The target is an oxidoreductase from a Gammaproteobacteria bacterium, and the binder is a 66-residue minibinder.

Target sequence: MRLITTVNGYPERQEIDSIWSGYDEPLRLDDEAPRSKAASSLQIEADALPDAFQPHLETTRLILLHLPVFTDGRPYSLAAMLRQHYRYGGEIRIFGDVRAAQLDHLHRCGINSFVLKEDQDAASALDQIGYFSKWYQPNISA

Starting binder sequence: MDSERERLLREVREYARKFREYFEKWWEEFTNSPDPGPDNEETWKLLIEAFEIYLEFIREAMEDLQ

This is the structural model for those sequences.
């Protein structure tokens, strides 16, 4: 699997074995997992609602956001709300039908970690996200 | 003929329906929550901005299919 991140302020590429690489196995909101378990990672679906995910925002360092089909726009709104309304500071990683052509658009909504669909060109993905990014500028403050 | 472009347009229409349904549920949770939620202009602005970014991607995808 190919992971693209912008966590360090510019695009980086990695080979990974799991969608939660770098973190523990996520708590899935569509499971009946115990609420008392402290989870460092959370997986949410495109139709996730605030009541379900809000209690986990203080304890998680990773949110995995499922894109079931590349034409689903709900993850764009979820990411924007997580960043701007809920002020989530952790890593937001999108996975599923993630196309190279949409990485910049998803990044602008606050997603900073991308697991590409297997048939996508990682080099093209890096070029596209960098095209609208200021990753060579020394102090990107706005 | 234009089957790929027509399929993309059908998927966008389907998403618009799903988004409306999803947004209505989201709104109901906010209005019933004791946490006074984001039913102010800033919340609407965030949702509109995210939707505009999504539409920009869709438009670019349609142009690539030409």
């Amino acid at each position: 699997m190919r992971l693209i991140t912008t966590v360090n302020g510019y695009p980086e590429r990695q080979e990974i074995d799991s969608i939660w690489s770098g973190y523990d196995e996520p708590l899935r909101l569509d499971d009946e997992a115990p609420r008392s378990k402290a989870a460092s990672s959370l997986q949410i679906e495109a139709d996730a609602l605030p009541d379900a995910f809000q209690p986990h925002l203080e304890t998680t360092r990773l949110i995995l956001l499922h894109l079931p089909v590349f034409t689903d726009g709900r993850p764009y709104s979820l990411a924007a709300m997580l960043r701007q309304h809920y002020r989530y500071g952790g890593e937001i990683r999108i996975f599923g039908d993630v196309r190279a052509a949409q990485l910049d658009h998803l990044h602008r909504c606050g997603i900073n970690s991308f697991v590409l669909k297997e048939d996508q060109d990682a080099a093209s993905a890096l070029d596209q996200i960098g095209y609208f990014s200021k990753w060579y500028q020394p102090n990107i403050s706005a | 003929m234009d089957s790929e472009r027509e399929r993309l347009l059908r998927e966008v229409r389907e998403y618009a329906r799903k988004f409306r349904e999803y947004f209505e549920k989201w709104w109901e949770e906010f209005t019933n929550s004791p946490d006074p939620g984001p039913d102010n202009e800033e919340t609407w602005k965030l949702l509109i901005e995210a939707f505009e970014i999504y539409l920009e991607f869709i438009r670019e995808a349609m142009e690539d299919l030409q």

Nothing here was measured at the bench: the structures are computed, and each effect was called from how a structure prediction model scored the interface.

The first candidate carried the change A50L. In the starting design, A50 sat on the binder's second helix, with its small side chain against Y76 of the target. Putting leucine there was computed to be strongly unfavorable, so the running best remained the starting design. The model could no longer place L50 against the target with any confidence. A likely reason is size: leucine is much bulkier than alanine, and this spot may not have room for it.

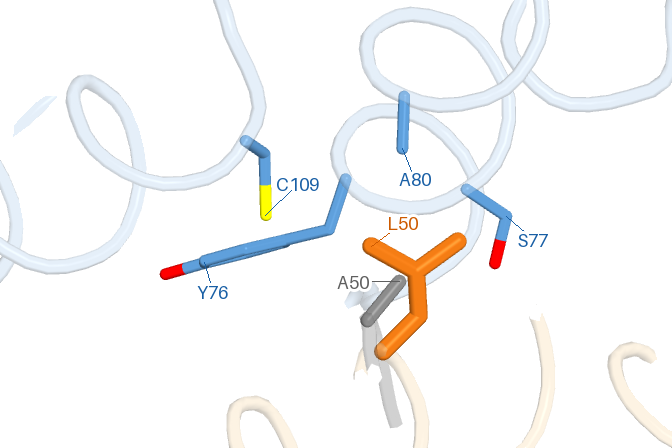
Close-up of A50L, with the old side chain in gray, the new one in orange and target residues Y76, S77, A80 and C109 in blue. Here and below, any dashes link polar atoms that lie close in one sampled model; the text counts only contacts that most of the models share.

Next came W26T, on the binder's first helix. The tryptophan had been lying against L49, P50 and M81 of the target, a broad greasy contact. With threonine in its place, the modelled interaction got stronger, and W26T was carried forward. T26 still reached P50 and M81 but gave up L49. Elsewhere, the binder's V12 picked up T71, K18 picked up R74 and Y22 picked up L78, while T43 and L46 both let go of M81. So contacts moved in both directions, and they don't settle why the change helped. One inference is that the bulk of tryptophan wasn't needed here, and that a smaller side chain let the rest of the helix sit better.

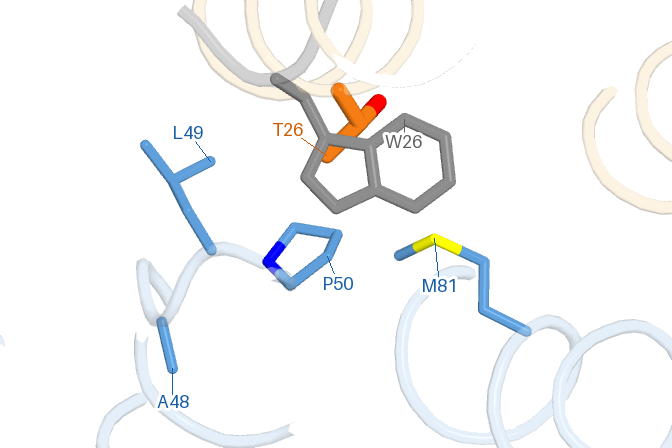
Close-up of W26T, with target residues A48, L49, P50 and M81.

On that new running best, the next candidate tried Y15Q, also on the first helix. Y15 was packed against V69, T71 and D72, in a loop of the target. The swap to glutamine was predicted to leave the complex about as stable as before, and the running best kept its tyrosine. Q15 touched the same three residues. Two of them, T71 and D72, are polar, so a polar side chain is plausibly at home beside them, and the aromatic ring seems not to have been essential.

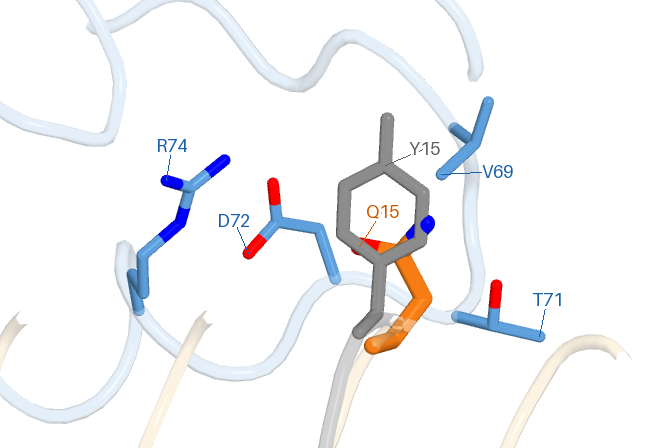
Close-up of Y15Q, with target residues V69, T71, D72 and R74.

Then K18Q. This lysine, one turn further along the first helix, rested against R74 of the target, which carries the same positive charge. The change was predicted to destabilize the complex by a wide margin, and K18 stayed. That is a puzzle if you look only at position 18, because Q18 kept its contact with R74 and even gained a hydrogen bond to it. The losses were next door: the binder's F19 came away from R74, and Y22 lost both its packing on D47 and its hydrogen bond to the backbone of A48. Those losses fit the poor result, but the contacts don't say why glutamine would bring them about.

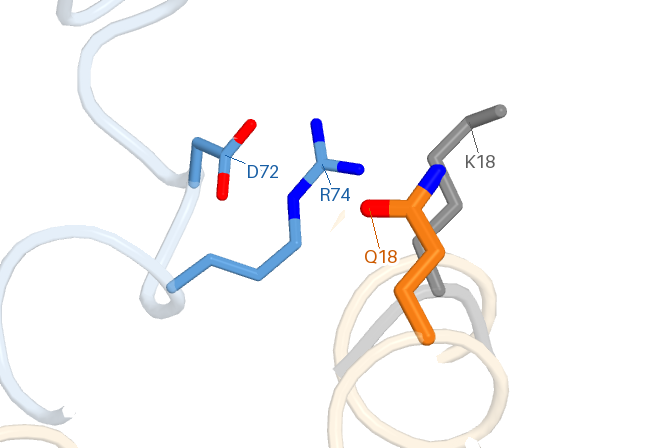
Close-up of K18Q, with target residues D72 and R74.

The following candidate went back to position 50 with A50E. The alanine was still lying against the target's Y76. With glutamate, the modelled interaction got much weaker, and the running best was unchanged. As with leucine, the model found no position for the new side chain that it could trust. Glutamate brings a charge as well as bulk, but size is what it shares with leucine, so a shortage of space remains the simplest inference.

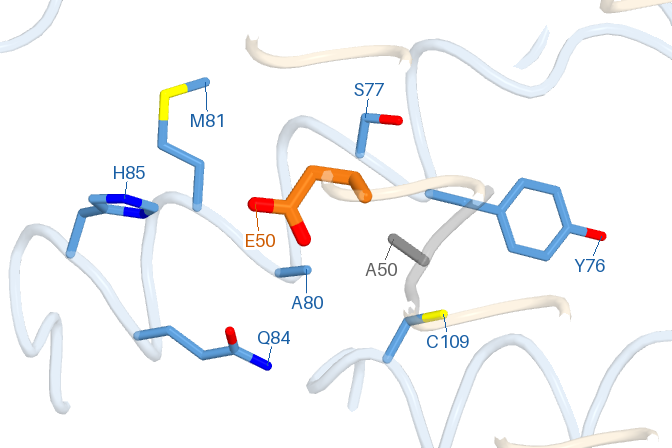
Close-up of A50E, with target residues Y76, S77, A80, M81, Q84, H85 and C109.

I58D came next, further down the second helix. I58 made a greasy contact with T71 of the target. Aspartate in its place was computed to be highly unfavorable, and the isoleucine was kept. D58 could not be placed reliably at the interface. Probably a short, charged side chain is a poor stand-in for a greasy one here, since it gives up the hydrophobic surface and would have to shed water to get close.

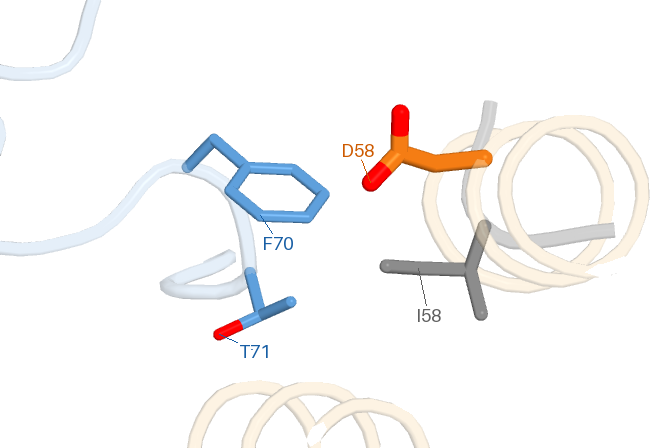
Close-up of I58D, with the variant laid onto the earlier design's pose and target residues F70 and T71 drawn.

The next change was Y22V, at one of the busiest positions on the first helix. Y22 packed against D47, A48, L49, R74, L78 and M81 of the target, and its side chain also hydrogen-bonded to the backbone of A48. Valine was predicted to destabilize the complex severely, so Y22 stayed in the running best. V22 held no steady contact with the target at all. Nearby, Y15 lost D72, F19 lost R74 and K25 lost L49. The likely reason is that valine is far smaller than tyrosine and has no polar group to replace the lost hydrogen bond.

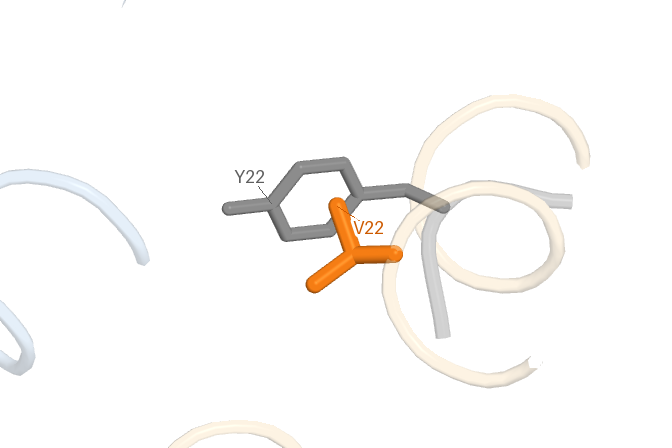
Close-up of Y22V, with the old binder laid onto the new pose and no target residue close enough to be drawn.

After that came Y54F, on the second helix. Y54 packed on T71, D72, G73 and Y76 of the target, and its side chain made a hydrogen bond to the backbone of T71. The change takes away one hydroxyl group and nothing else. It was computed to be favorable, and F54 joined T26 in the running best. The phenylalanine kept all four packing contacts and lost only the hydrogen bond. A reasonable inference is that burying the hydroxyl had cost about as much as its hydrogen bond returned, or more, while the ring did the useful work.

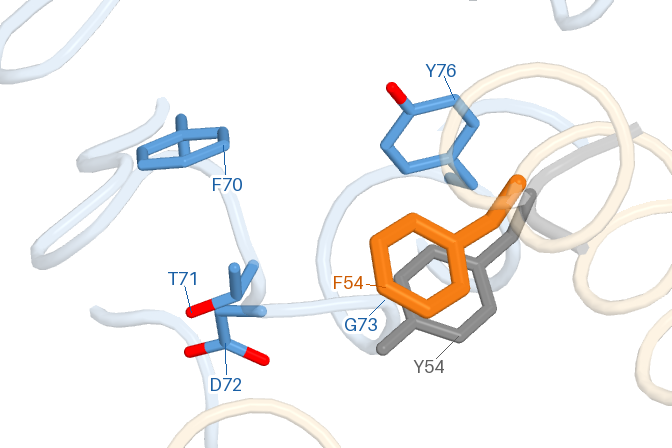
Close-up of Y54F, with target residues F70, T71, D72, G73 and Y76.

Position 50 came up again, this time as A50G. The alanine now touched both Y76 and S77 of the target. Going down to glycine made no real difference to the modelled interaction, and the alanine was retained. G50 made only slight contact with Y76, S77, A80 and C109. The backbone of the binder's F51 gained a hydrogen bond to S77, while I58 lost its contact with T71. Glycine removes just one small methyl group, so a small effect is no surprise.

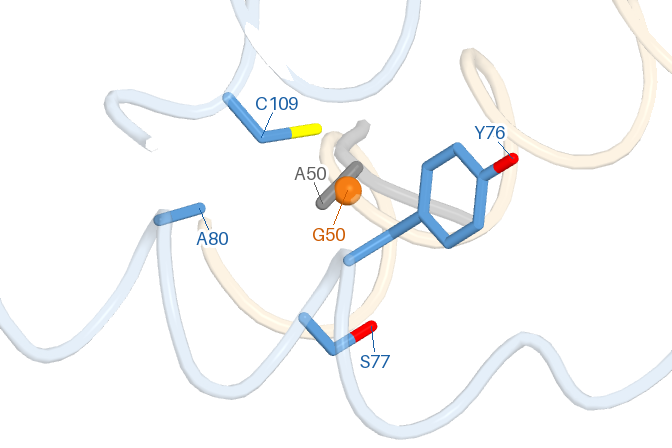
Close-up of A50G, with target residues Y76, S77, A80 and C109.

The next candidate carried L46I, on the second helix, where the leucine leaned on Q84 of the target. By the model's reckoning the complex was neither stabilized nor destabilized to speak of, and L46 stayed. I46 touched more of the target, namely A80, M81, Q84 and H85, but Y22 lost its packing on A48 and its hydrogen bond to that residue's backbone. The gains and losses may have roughly cancelled.

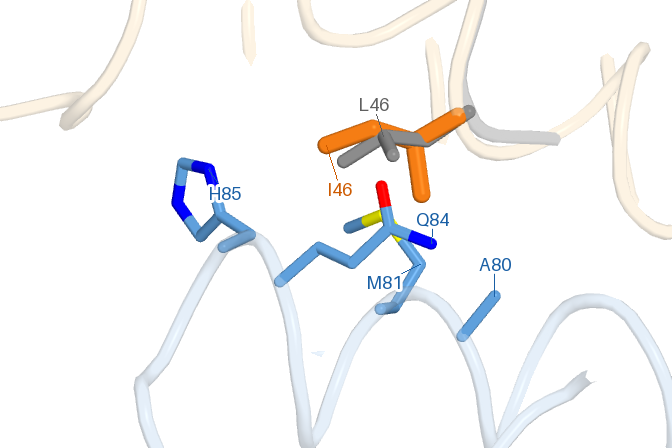
Close-up of L46I, with target residues A80, M81, Q84 and H85.

Then E60I, near the end of the second helix. E60 made a hydrogen bond to H105 of the target. Replacing it with isoleucine was predicted to be strongly destabilizing, and the glutamate was kept. The model had no dependable placement for I60. Isoleucine can't form a side-chain hydrogen bond, so losing that link to H105 is the probable cause.

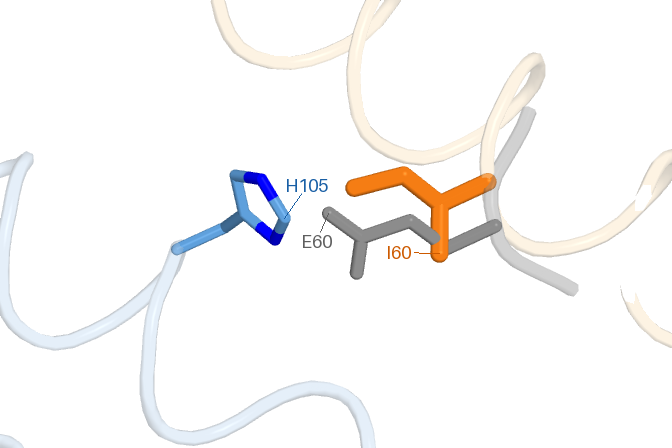
Close-up of E60I, with target residue H105.

Position 22 returned with Y22W. The tyrosine was packed on D47, A48, L49, R74 and L78, with its hydrogen bond to the backbone of A48 in place. With tryptophan, the modelled interaction grew stronger, and W22 joined T26 and F54 in the running best. W22 kept the hydrogen bond and kept packing on D47, R74 and L78. It gave up its packing on A48 and L49 and gained S77 and M81. Tryptophan offers a larger aromatic surface and can still hydrogen-bond, which probably suits this mixed patch of greasy and polar residues.

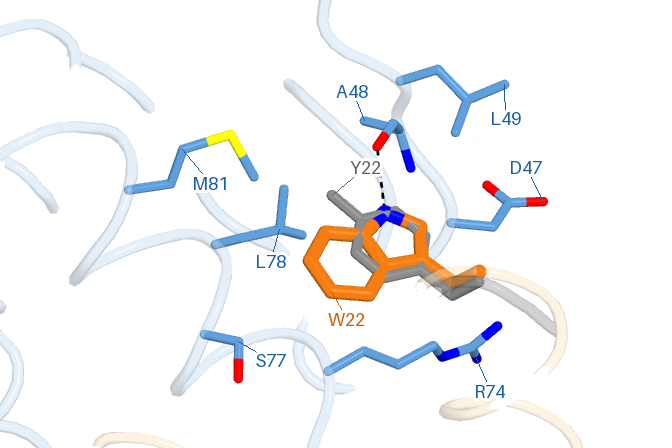
Close-up of Y22W, with target residues D47, A48, L49, R74, S77, L78 and M81.

On that background, the next candidate tried K18I. K18 was still resting against R74 of the target. Isoleucine came out level with the running best in the computed ranking, and the lysine stayed. I18 kept the contact with R74, and the binder's F19 added one with G73. It seems that the lysine's positive charge, facing another positive charge, was not doing anything indispensable. Glutamine had fared badly at this position, but on an earlier version of the binder, so the two results can't be compared directly.

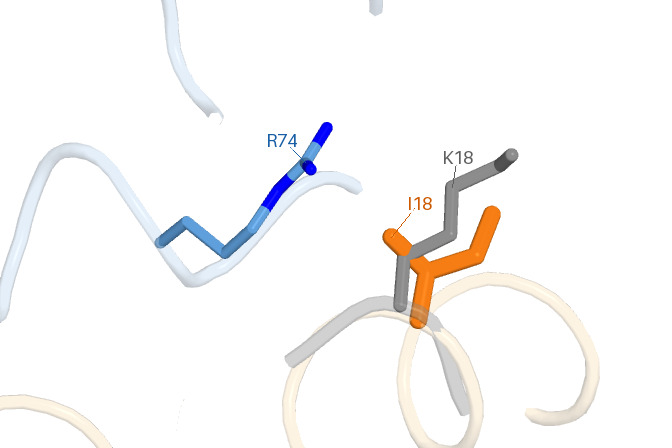
Close-up of K18I, with target residue R74.

L46I was then tried again, now with W22 present. L46 was touching Q84 and H85 of the target. Once more the change was computed to be neither favorable nor unfavorable to any real degree, and the leucine remained. I46 held on to Q84 and H85 and added A80. Leucine and isoleucine are equally greasy and the same size, which is probably why they trade so evenly.

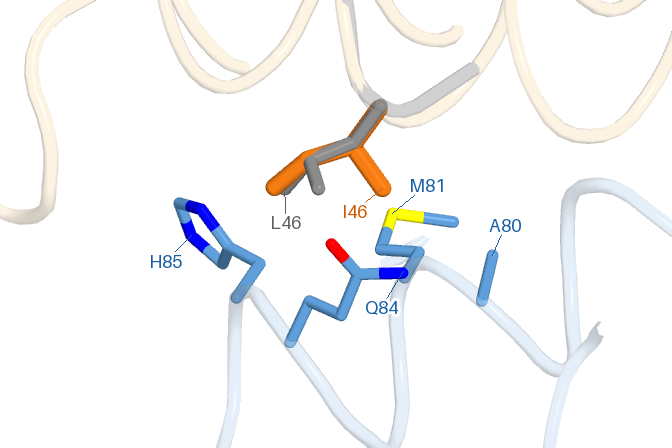
Close-up of L46I in the later background, with target residues A80, M81, Q84 and H85.

A50G also had a second hearing on the newer running best, where A50 again touched Y76 and S77. The predicted stability of the complex hardly moved, and the alanine was kept. G50 made the same faint contacts as before, with Y76, S77, A80 and C109. The backbone of F51 again gained a hydrogen bond to S77, and I53 picked up Y76. Both versions are small, and that appears to be what this spot asks for.

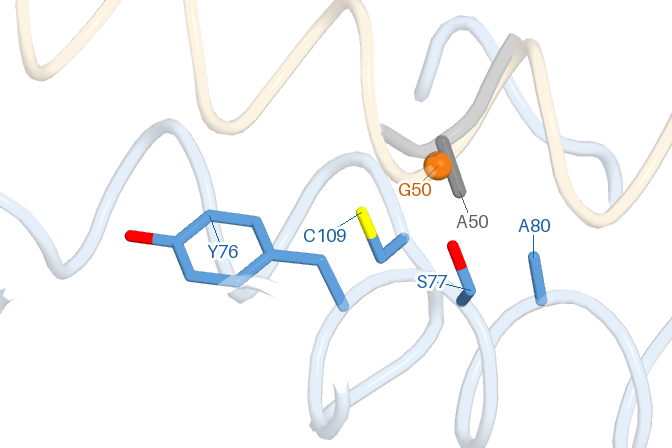
Close-up of A50G in the later background, with target residues Y76, S77, A80 and C109.

The next change was I48L, on the second helix. I48 had no steady contact with the target. Leucine left the modelled interaction essentially where it was, and I48 stayed. L48 didn't reach the target either, so a swap between two similar greasy residues had little to act on.

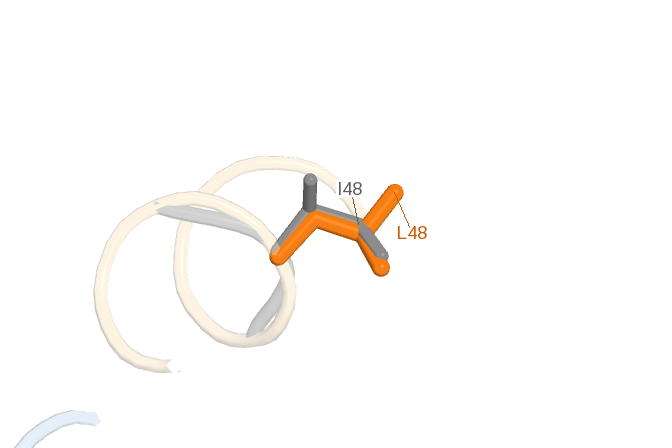
Close-up of I48L, with no target residue close enough to be drawn.

Y15Q was also repeated with W22 and F54 in place. Y15 still packed on V69, T71 and D72. The complex was predicted to be about as stable with glutamine as with tyrosine, and the running best kept Y15. Q15 touched the same three residues, in line with the idea that this polar stretch accepts either side chain.

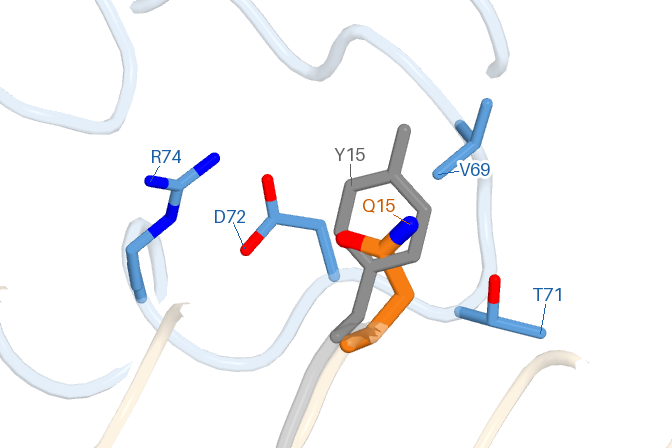
Close-up of Y15Q in the later background, with target residues V69, T71, D72 and R74.

That was the last candidate. The overall best is the starting design with W26T, Y54F and Y22W, and its modelled interaction is much stronger than the starting design's.

Final binder sequence: MDSERERLLREVREYARKFREWFEKTWEEFTNSPDPGPDNEETWKLLIEAFEIFLEFIREAMEDLQ

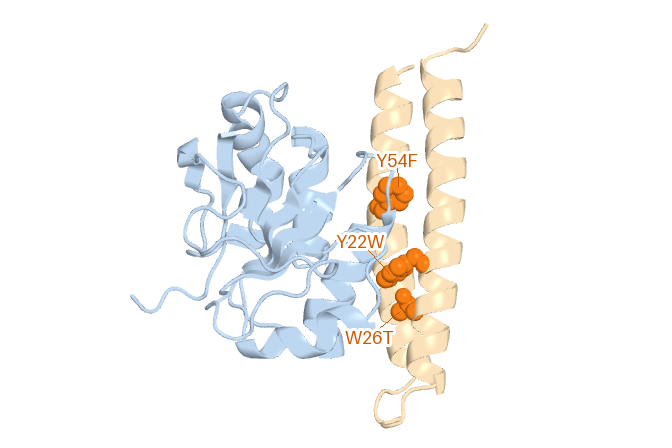
The whole final complex, with the target in pale blue, the binder in pale orange and the side chains that differ from the start as orange spheres.

So what does this target want from a binder? The predictions favor a large aromatic at position 22, against D47, R74, S77, L78 and M81, with a polar group that can reach the backbone of A48. Tryptophan was computed to beat tyrosine there, and valine failed. Position 54 wants an aromatic ring over T71, D72, G73 and Y76, and it did better without the hydroxyl. Position 50 should stay small, alanine or glycine, because both larger side chains tried there were predicted to do great harm. Position 58 favors a greasy residue near T71 and should not be given an aspartate. Position 60 favors keeping the glutamate that hydrogen-bonds to H105, rather than a greasy replacement.

At position 26, beside P50, threonine was predicted to be better than tryptophan, so more bulk is not always more binding. Positions 15, 46 and 48 tolerated the swaps tried and look like poor places to seek large gains. Position 18 calls for caution: isoleucine was neutral, glutamine was computed to be very unfavorable, and the backgrounds differed.

Some contacts in the final model were never tested by a change: E56 forms a salt bridge with R108, F57 packs on F70, A101, Q102 and H105, and E11 hydrogen-bonds to T71. They look worth keeping, but that is an inference from the contacts alone. E29 hydrogen-bonds to the backbone of D51 while its negative charge sits close to D51's own, which makes it a reasonable place to try something new.